The starting design is a 68-residue minibinder modelled against a four-helix bundle protein from Bacteroidota, with both of its helices lying on the target's surface. Nothing described here was made or assayed; the structures and the effects on binding are all computed.

Target sequence: MTFEFSLKIIALSEELRAIHKYEMASQIFRSGTSIGANIMEAQNAESKADFIYKFKRSAKESDEFHYWLKLCEASDLHPNPSKEVHSELRSISLIISKIISSSKKG

Starting design: SALKEYEEKETQIMNNMMRQAEQVVEEDEEEDEDDDEVLDKFIKVFKDARKKLQKLFKKFQKFMAANQ

Here is the predicted structure of the unmutated complex.
Amino acid sequence: MTFEFSLKIIALSEELRAIHKYEMASQIFRSGTSIGANIMEAQNAESKADFIYKFKRSAKESDEFHYWLKLCEASDLHPNPSKEVHSELRSISLIISKIISSSKKG
Amino acid sequence: SALKEYEEKETQIMNNMMRQAEQVVEEDEEEDEDDDEVLDKFIKVFKDARKKLQKLFKKFQKFMAANQ
Repeated sequence: MTFEFSLKIIALSEELRAIHKYEMASQIFRSGTSIGANIMEAQNAESKADFIYKFKRSAKESDEFHYWLKLCEASDLHPNPSKEVHSELRSISLIISKIISSSKKG
Repeated sequence: SALKEYEEKETQIMNNMMRQAEQVVEEDEEEDEDDDEVLDKFIKVFKDARKKLQKLFKKFQKFMAANQ
């Protein structure tokens, strides 16, 4: 899921570069692949606090990626993200959100 | 190849980890579990995947060393 998601983001970024949307491609590549990278780092967490920290970083990247994705869809940009990208992002976002909300006391 | 096989098994472990994490979300939505219990379940899911990945990586390292 997360690795496959990152591969799809790379493919989307390459498609955007092919139509000369270099800045959008760069932002989607960076923010989209950082979500998966932070999740992979979380499974190597050395403590509960480190685990939560890694997911807080992933949440920030997820929010940024959602923004860039919405801009991509709202513009005349082609290609658009696939349904699989949206579905995987929704699932990942729910996991991140639940971990962060569960880490808050009160 | 050995590298491709390693990568496929790594992907399987990560996919299973994420599916198990999805189940934690679904279980909490159904049962309204305590926040500490939910967090501990996520930590266990990721720790179990970590152990599998470490075991897989050590197997791969031994194979590569034996087949220089």

On the binder's first helix, N15 hydrogen-bonds to the target's E4 and M1 backbone, while M14 and M18 rest near the target's M40 and I39. Further along, the binder's A21, E22, V25 and D28 follow the target helix carrying S91, I95 and K98. The binder's second helix presents L39, F42, I43 and F46 around the target's F51. Each round makes paired replacements in the binder and is judged against the incumbent, the best design so far.

In round 1, N15L and D28E, applied to the starting design, yield a binder predicted to be far looser. The model cannot place it reliably. Leucine cannot make the hydrogen bonds of N15 to the target's M1 and E4, whereas glutamate keeps the charge that pairs D28 with the target's K98. The lost hydrogen bonds are the likelier cause, though neither replacement is isolated.

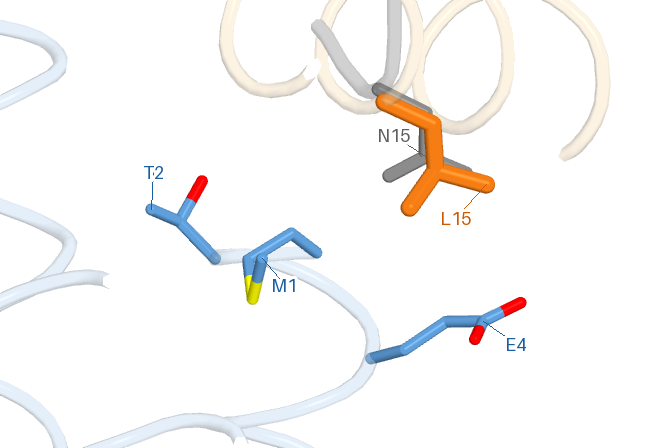
N15L beside the target's M1, T2 and E4, with the old side chain gray, the new one orange and target residues blue. These views use one predicted model apiece and draw its polar contacts as dashes; the description keeps to bonds found in a majority of the models.

With A21G and E22D in round 2, predicted binding weakens greatly, and no dependable pose emerges. Glycine removes the methyl group that touches the target's I95 and tends to loosen a helix. Aspartate may be too short to inherit the hydrogen bond from E22 to the target's S91.

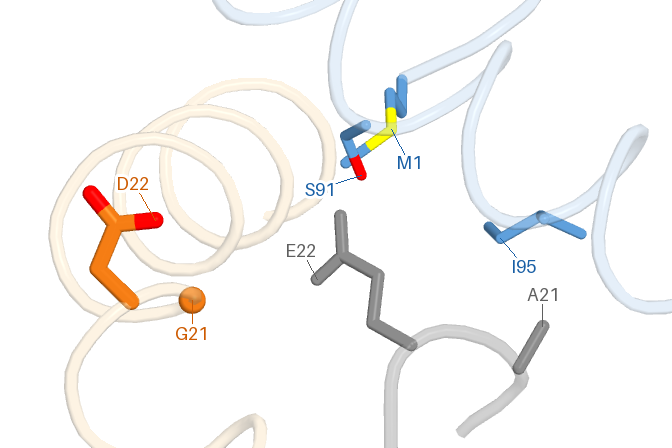
A21G and E22D, laid onto the incumbent's pose, with the target's M1, S91 and I95.

The A21F and D35Q variant of round 3 shows sharply reduced binding in the prediction, its position left uncertain. A phenyl ring may not fit where alanine meets the target's I95. Glutamine, meanwhile, puts a longer, neutral side chain where D35 rests against the target's S102.

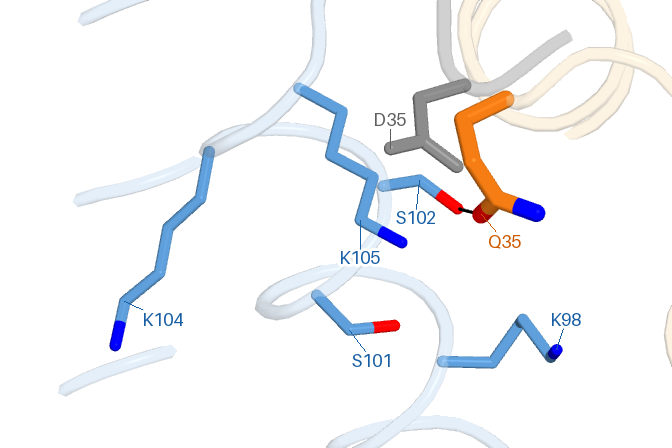
D35Q near the target's K98, S101, S102, K104 and K105.

In round 4, A21E and E22A are expected to disfavor complex formation strongly, and the binder again finds no clear seat. The pair effectively moves a carboxylate from beside the target's S91, a hydrogen-bond partner, to beside its nonpolar I95, where a charge is probably costly.

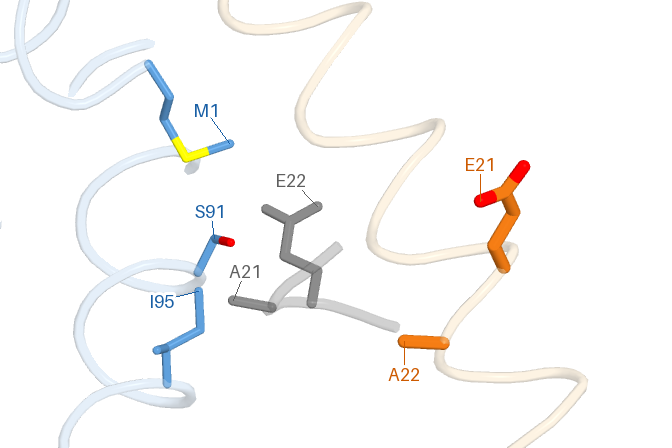
A21E and E22A, laid onto the incumbent's pose, with the target's M1, S91 and I95.

Round 5 changes the binder by F42A and I43P. What follows for predicted binding is severe impairment, without a trustworthy complex. Alanine gives up the ring that covers the target's F51, K98 and I99. Proline replaces a side chain touching the target's K48 and F51 and, lacking an amide hydrogen, may distort the second helix.

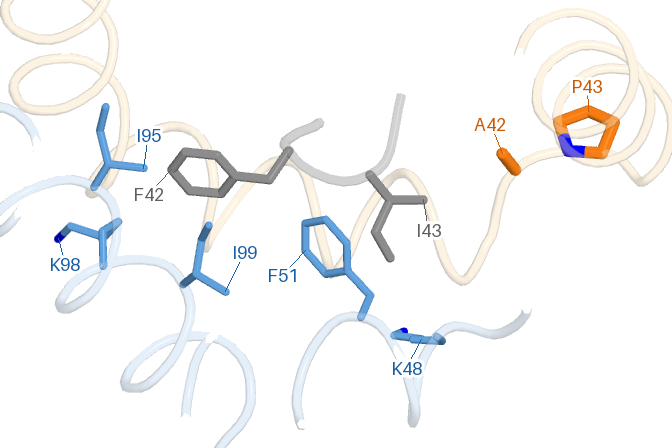
F42A and I43P, laid onto the incumbent's pose, with the target's K48, F51, I95, K98 and I99.

With N15Y and L39D in place in round 6, the binder is predicted to bind much worse, and its pose is unresolved. Tyrosine is probably too large to reproduce the hydrogen bonds of N15. Aspartate brings a charge to where leucine nestles against the target's F51 and I52, and the target's nearby K48 seemingly cannot compensate.

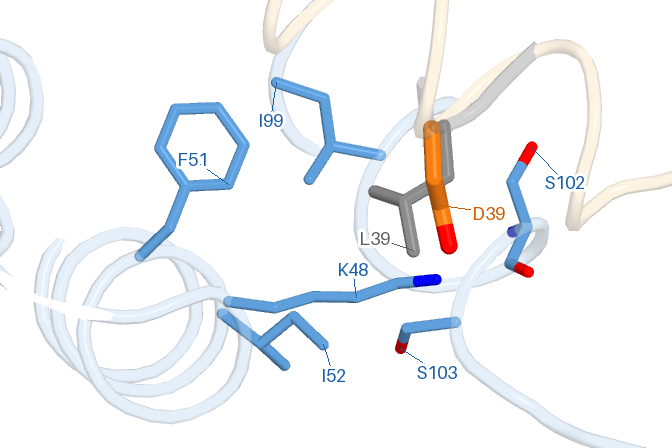
L39D, laid onto the incumbent's pose, among the target's K48, F51, I52, I99, S102 and S103.

In round 7, L39R and I43P yield a far looser binder in the model, with no credible placement. Arginine brings positive charge to that same nonpolar patch, close to the target's K48. Proline could be sufficient to explain the result, however, so the evidence against arginine is weak.

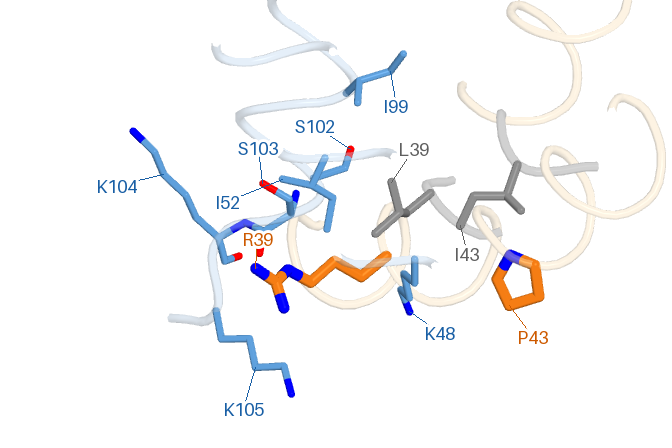
L39R and I43P, laid onto the incumbent's pose, with the target's K48, I52, I99 and S102 to K105.

With E22D and L39F in round 8, computed binding falls steeply, and the docking is uncertain. Phenylalanine keeps the binder's position 39 hydrophobic, but its rigid ring may crowd the target's F51 and I52. Aspartate again shortens the reach toward the target's S91, so either could be responsible.

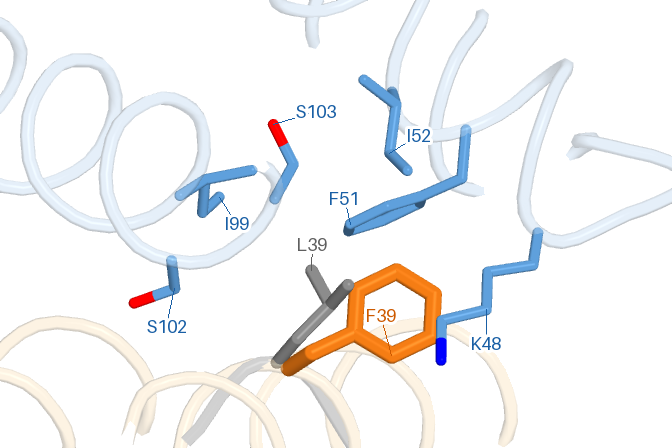
L39F, laid onto the incumbent's pose, among the target's K48, F51, I52, I99, S102 and S103.

The V25L and F42L variant of round 9 shows greatly reduced predicted binding and no reliable pose. Both replacements stay hydrophobic, but one adds bulk against the target's I95 and K98 while the other removes the flat ring beside its F51 and I99. Shape appears to matter here as well as hydrophobicity.

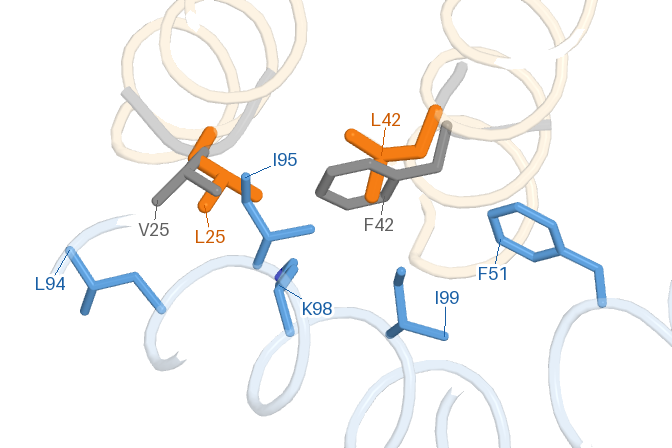
V25L and F42L with the target's F51, L94, I95, K98 and I99.

In round 10, M18V and R50N are predicted to disfavor complex formation, though less drastically. Valine still touches the target's M1 but no longer its T2 or I39. Asparagine retains the target's Q43 while losing N44 and the hydrogen bond to the A45 backbone. The binder's V38 also leaves the target's S102. Both new side chains seem too short for these sites.

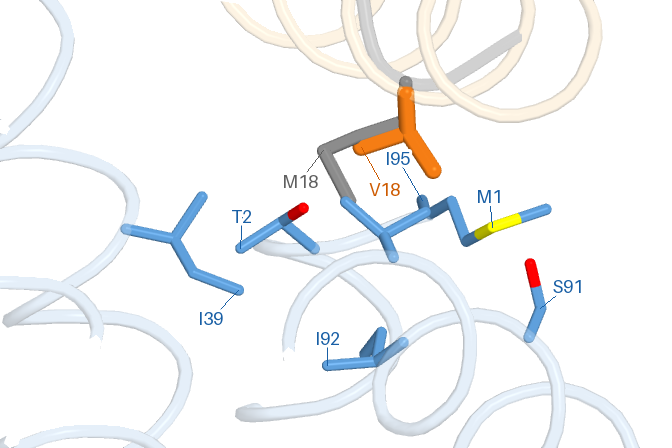
M18V with the target's M1, T2, I39, S91, I92 and I95.

Round 11 changes the binder by E22L and L39M, and the predicted consequence is enhanced binding. Leucine trades the hydrogen bond to the target's S91 for packing against S91 and I95. Flexible methionine keeps the target's F51, I52 and S103 and also reaches I99 and S102. The added nonpolar contact plausibly outweighs the loss of a salt bridge between the binder's D40 and the target's K48. Credit belongs to the pair, and this variant becomes the incumbent.

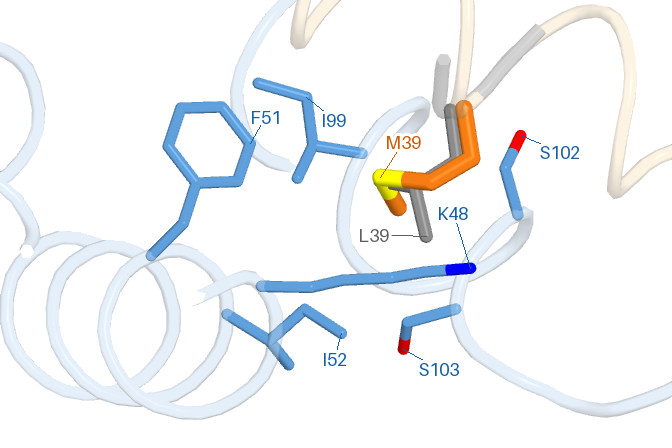
L39M among the target's K48, F51, I52, I99, S102 and S103.

With E29A and D36R added in round 12, the binder is expected to bind worse than the new incumbent. There, the binder's E29 forms a salt bridge with the target's K98, which alanine cannot keep. Position 36 makes no persistent contact before or after, although arginine may be unwelcome near this lysine-rich surface.

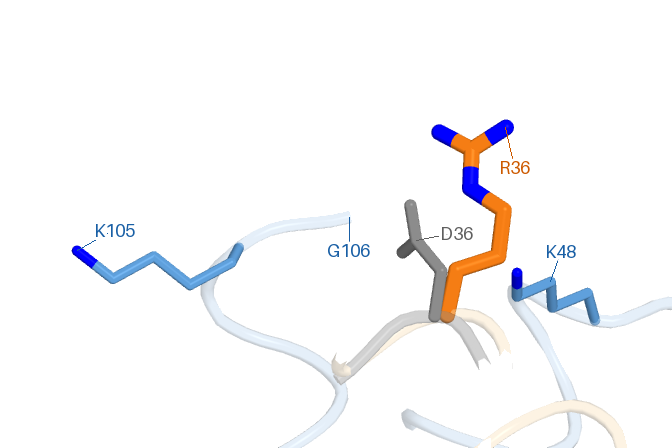
D36R near the target's K48, K105 and G106.

In round 13, M14Y and M39K yield a much looser predicted binder that the model cannot position with confidence. Lysine is about as long as methionine but ends in a charge, probably ill suited to the target's F51, I52 and I99. Tyrosine may also be too bulky where M14 meets the target's M40.

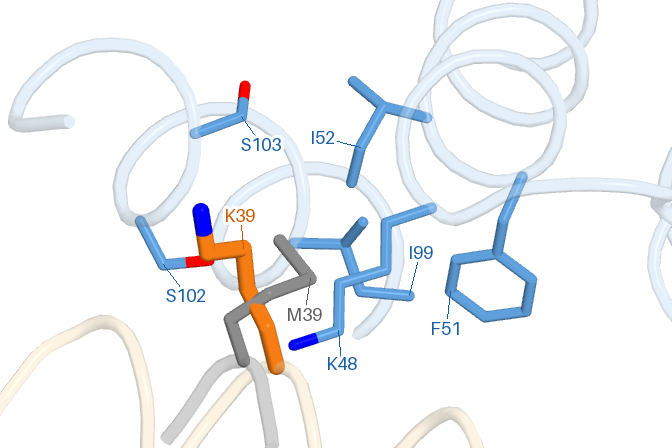
M39K among the target's K48, F51, I52, I99, S102 and S103.

With E10K and M14N in round 14, predicted binding improves. Asparagine stays against the target's M40 and adds a hydrogen bond to its Q43, although the binder's R50 loses its bond to the target's A45 backbone. Position 10 has no lasting contact in either form, making N14 the more visible explanation, but an electrostatic contribution from K10 cannot be excluded. Both replacements pass into the incumbent.

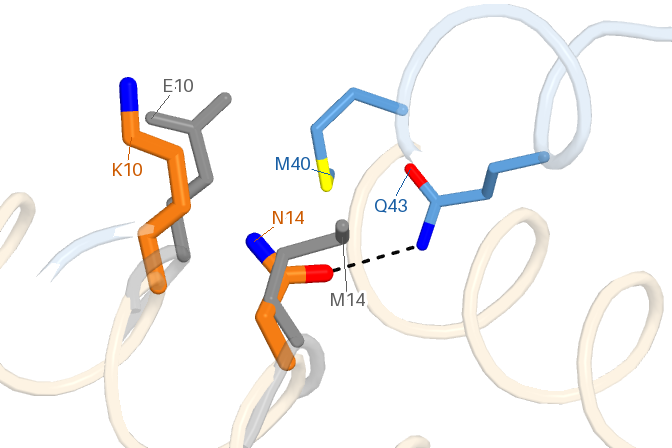
M14N and E10K with the target's M40 and Q43.

The I43L and K62D variant of round 15 shows essentially unchanged binding in the model. Leucine touches the target's K48 and F51 just as isoleucine does, suggesting that either aliphatic shape serves. The binder's position 62 stays out of steady contact. Its R50 regains the bond to the target's A45 backbone without evident benefit, and the incumbent stands.

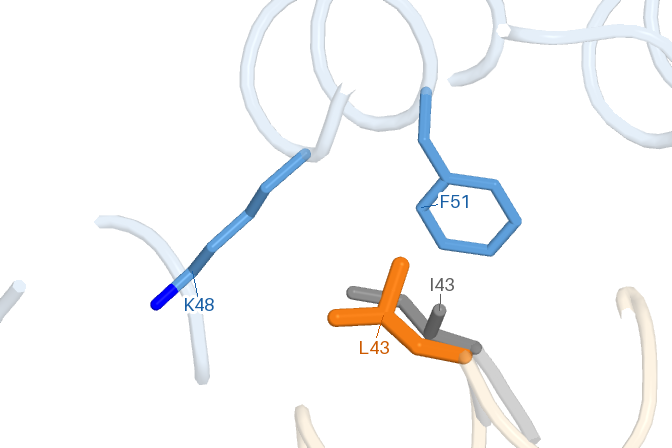
I43L against the target's K48 and F51.

In round 16, N14D and R50S are expected to disfavor complex formation. Aspartate abandons the target's M40 and Q43 for hydrogen bonds to the backbone of M1, T2 and F3 and the side chain of T2. Serine keeps the target's Q43 and hydrogen-bonds to N44, while the binder's D35 loses contact with the target's K105. The new bonds apparently do not repay the lost packing and the cost of desolvating a charge.

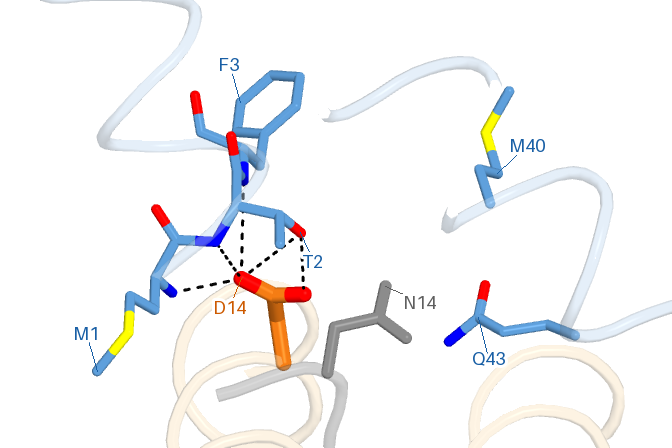
N14D with the target's M1, T2, F3, M40 and Q43.

Round 17 changes the binder by M39L and F46L, and a large impairment of binding is predicted. The restored L39 touches only the target's I99 and S102, while L46 keeps Q43, F51 and F55 but exchanges the target's I39 for A42. Other contacts shift: the D40 salt bridge returns and F42 reaches the target's I95, but N15 loses the target's E4 and M18 loses its I39. Since L39 meets the target's F51 and I52 in the starting design, losing the F46 ring may have unsettled the wider interface.

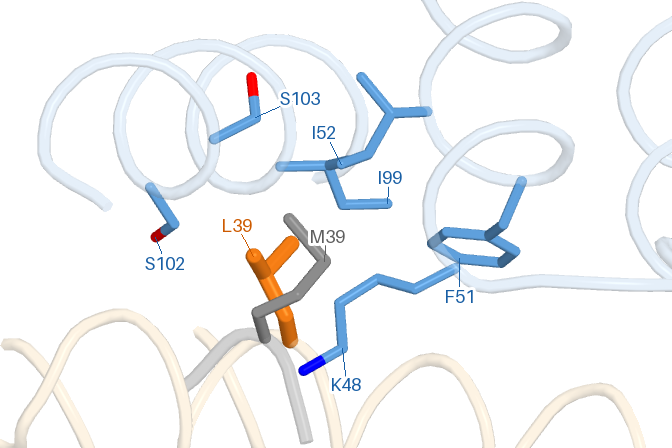
M39L among the target's K48, F51, I52, I99, S102 and S103.

With N15V and D35E in place in round 18, the binder is predicted to bind worse. Valine only grazes the target's M1 and cannot hydrogen-bond through its side chain to M1 or E4. Glutamate keeps the target's S102 but loses K105. The result fits the earlier rounds at position 15, in which asparagine's amide was also removed.

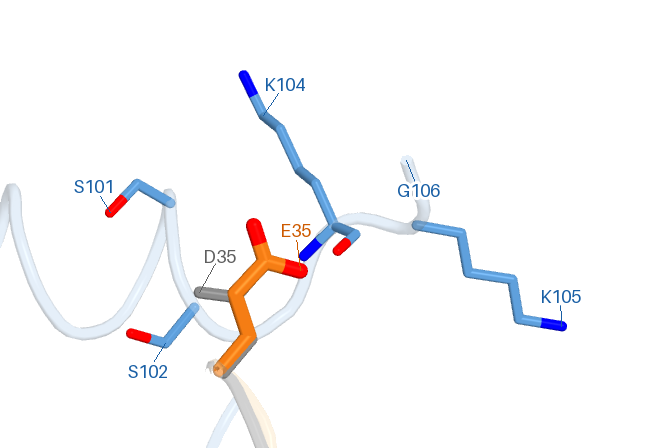
D35E near the target's S101, S102, K104, K105 and G106.

The best design is therefore the one from round 14, carrying E10K, M14N, E22L and L39M. It is predicted to bind far better than the starting design, with a confidently modelled interface.

Final design: SALKEYEEKKTQINNNMMRQALQVVEEDEEEDEDDDEVMDKFIKVFKDARKKLQKLFKKFQKFMAANQ

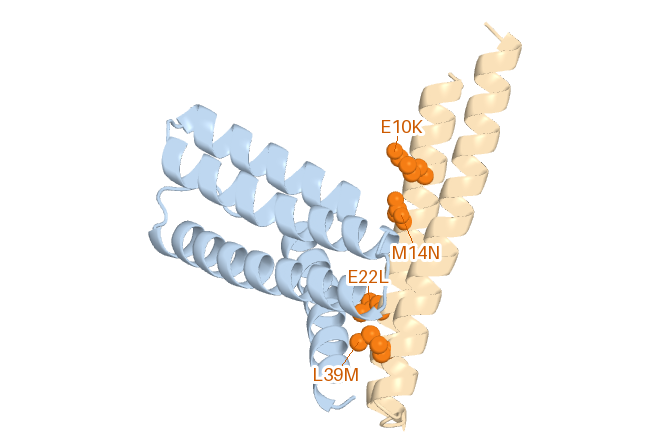
The whole final complex, with the target pale blue, the binder pale orange and side chains that differ from the start as orange spheres.

Because replacements always came in pairs, preferences at single positions remain inferences. The predictions favor a hydrophobic center on the binder's second helix, gathered around the target's F51: flexible methionine at 39, phenylalanine at 42 and 46, and isoleucine or leucine at 43. On the first helix, they favor small A21, compact V25 and nonpolar L22 over the target's I95, with the long M18 reaching the target's M1, T2 and I39.

Around this center, the favored binder residues are polar: N14 for the target's Q43, N15 for its M1 backbone and E4, D28 and E29 near its K98, D35 beside its S102 and K105, and R50 along its Q43 and N44. The predictions argue against charge at binder positions 21 and 39, added bulk at 21, proline within the second helix, smaller side chains at 18, 42, 46 and 50, and removal of the amide at 15.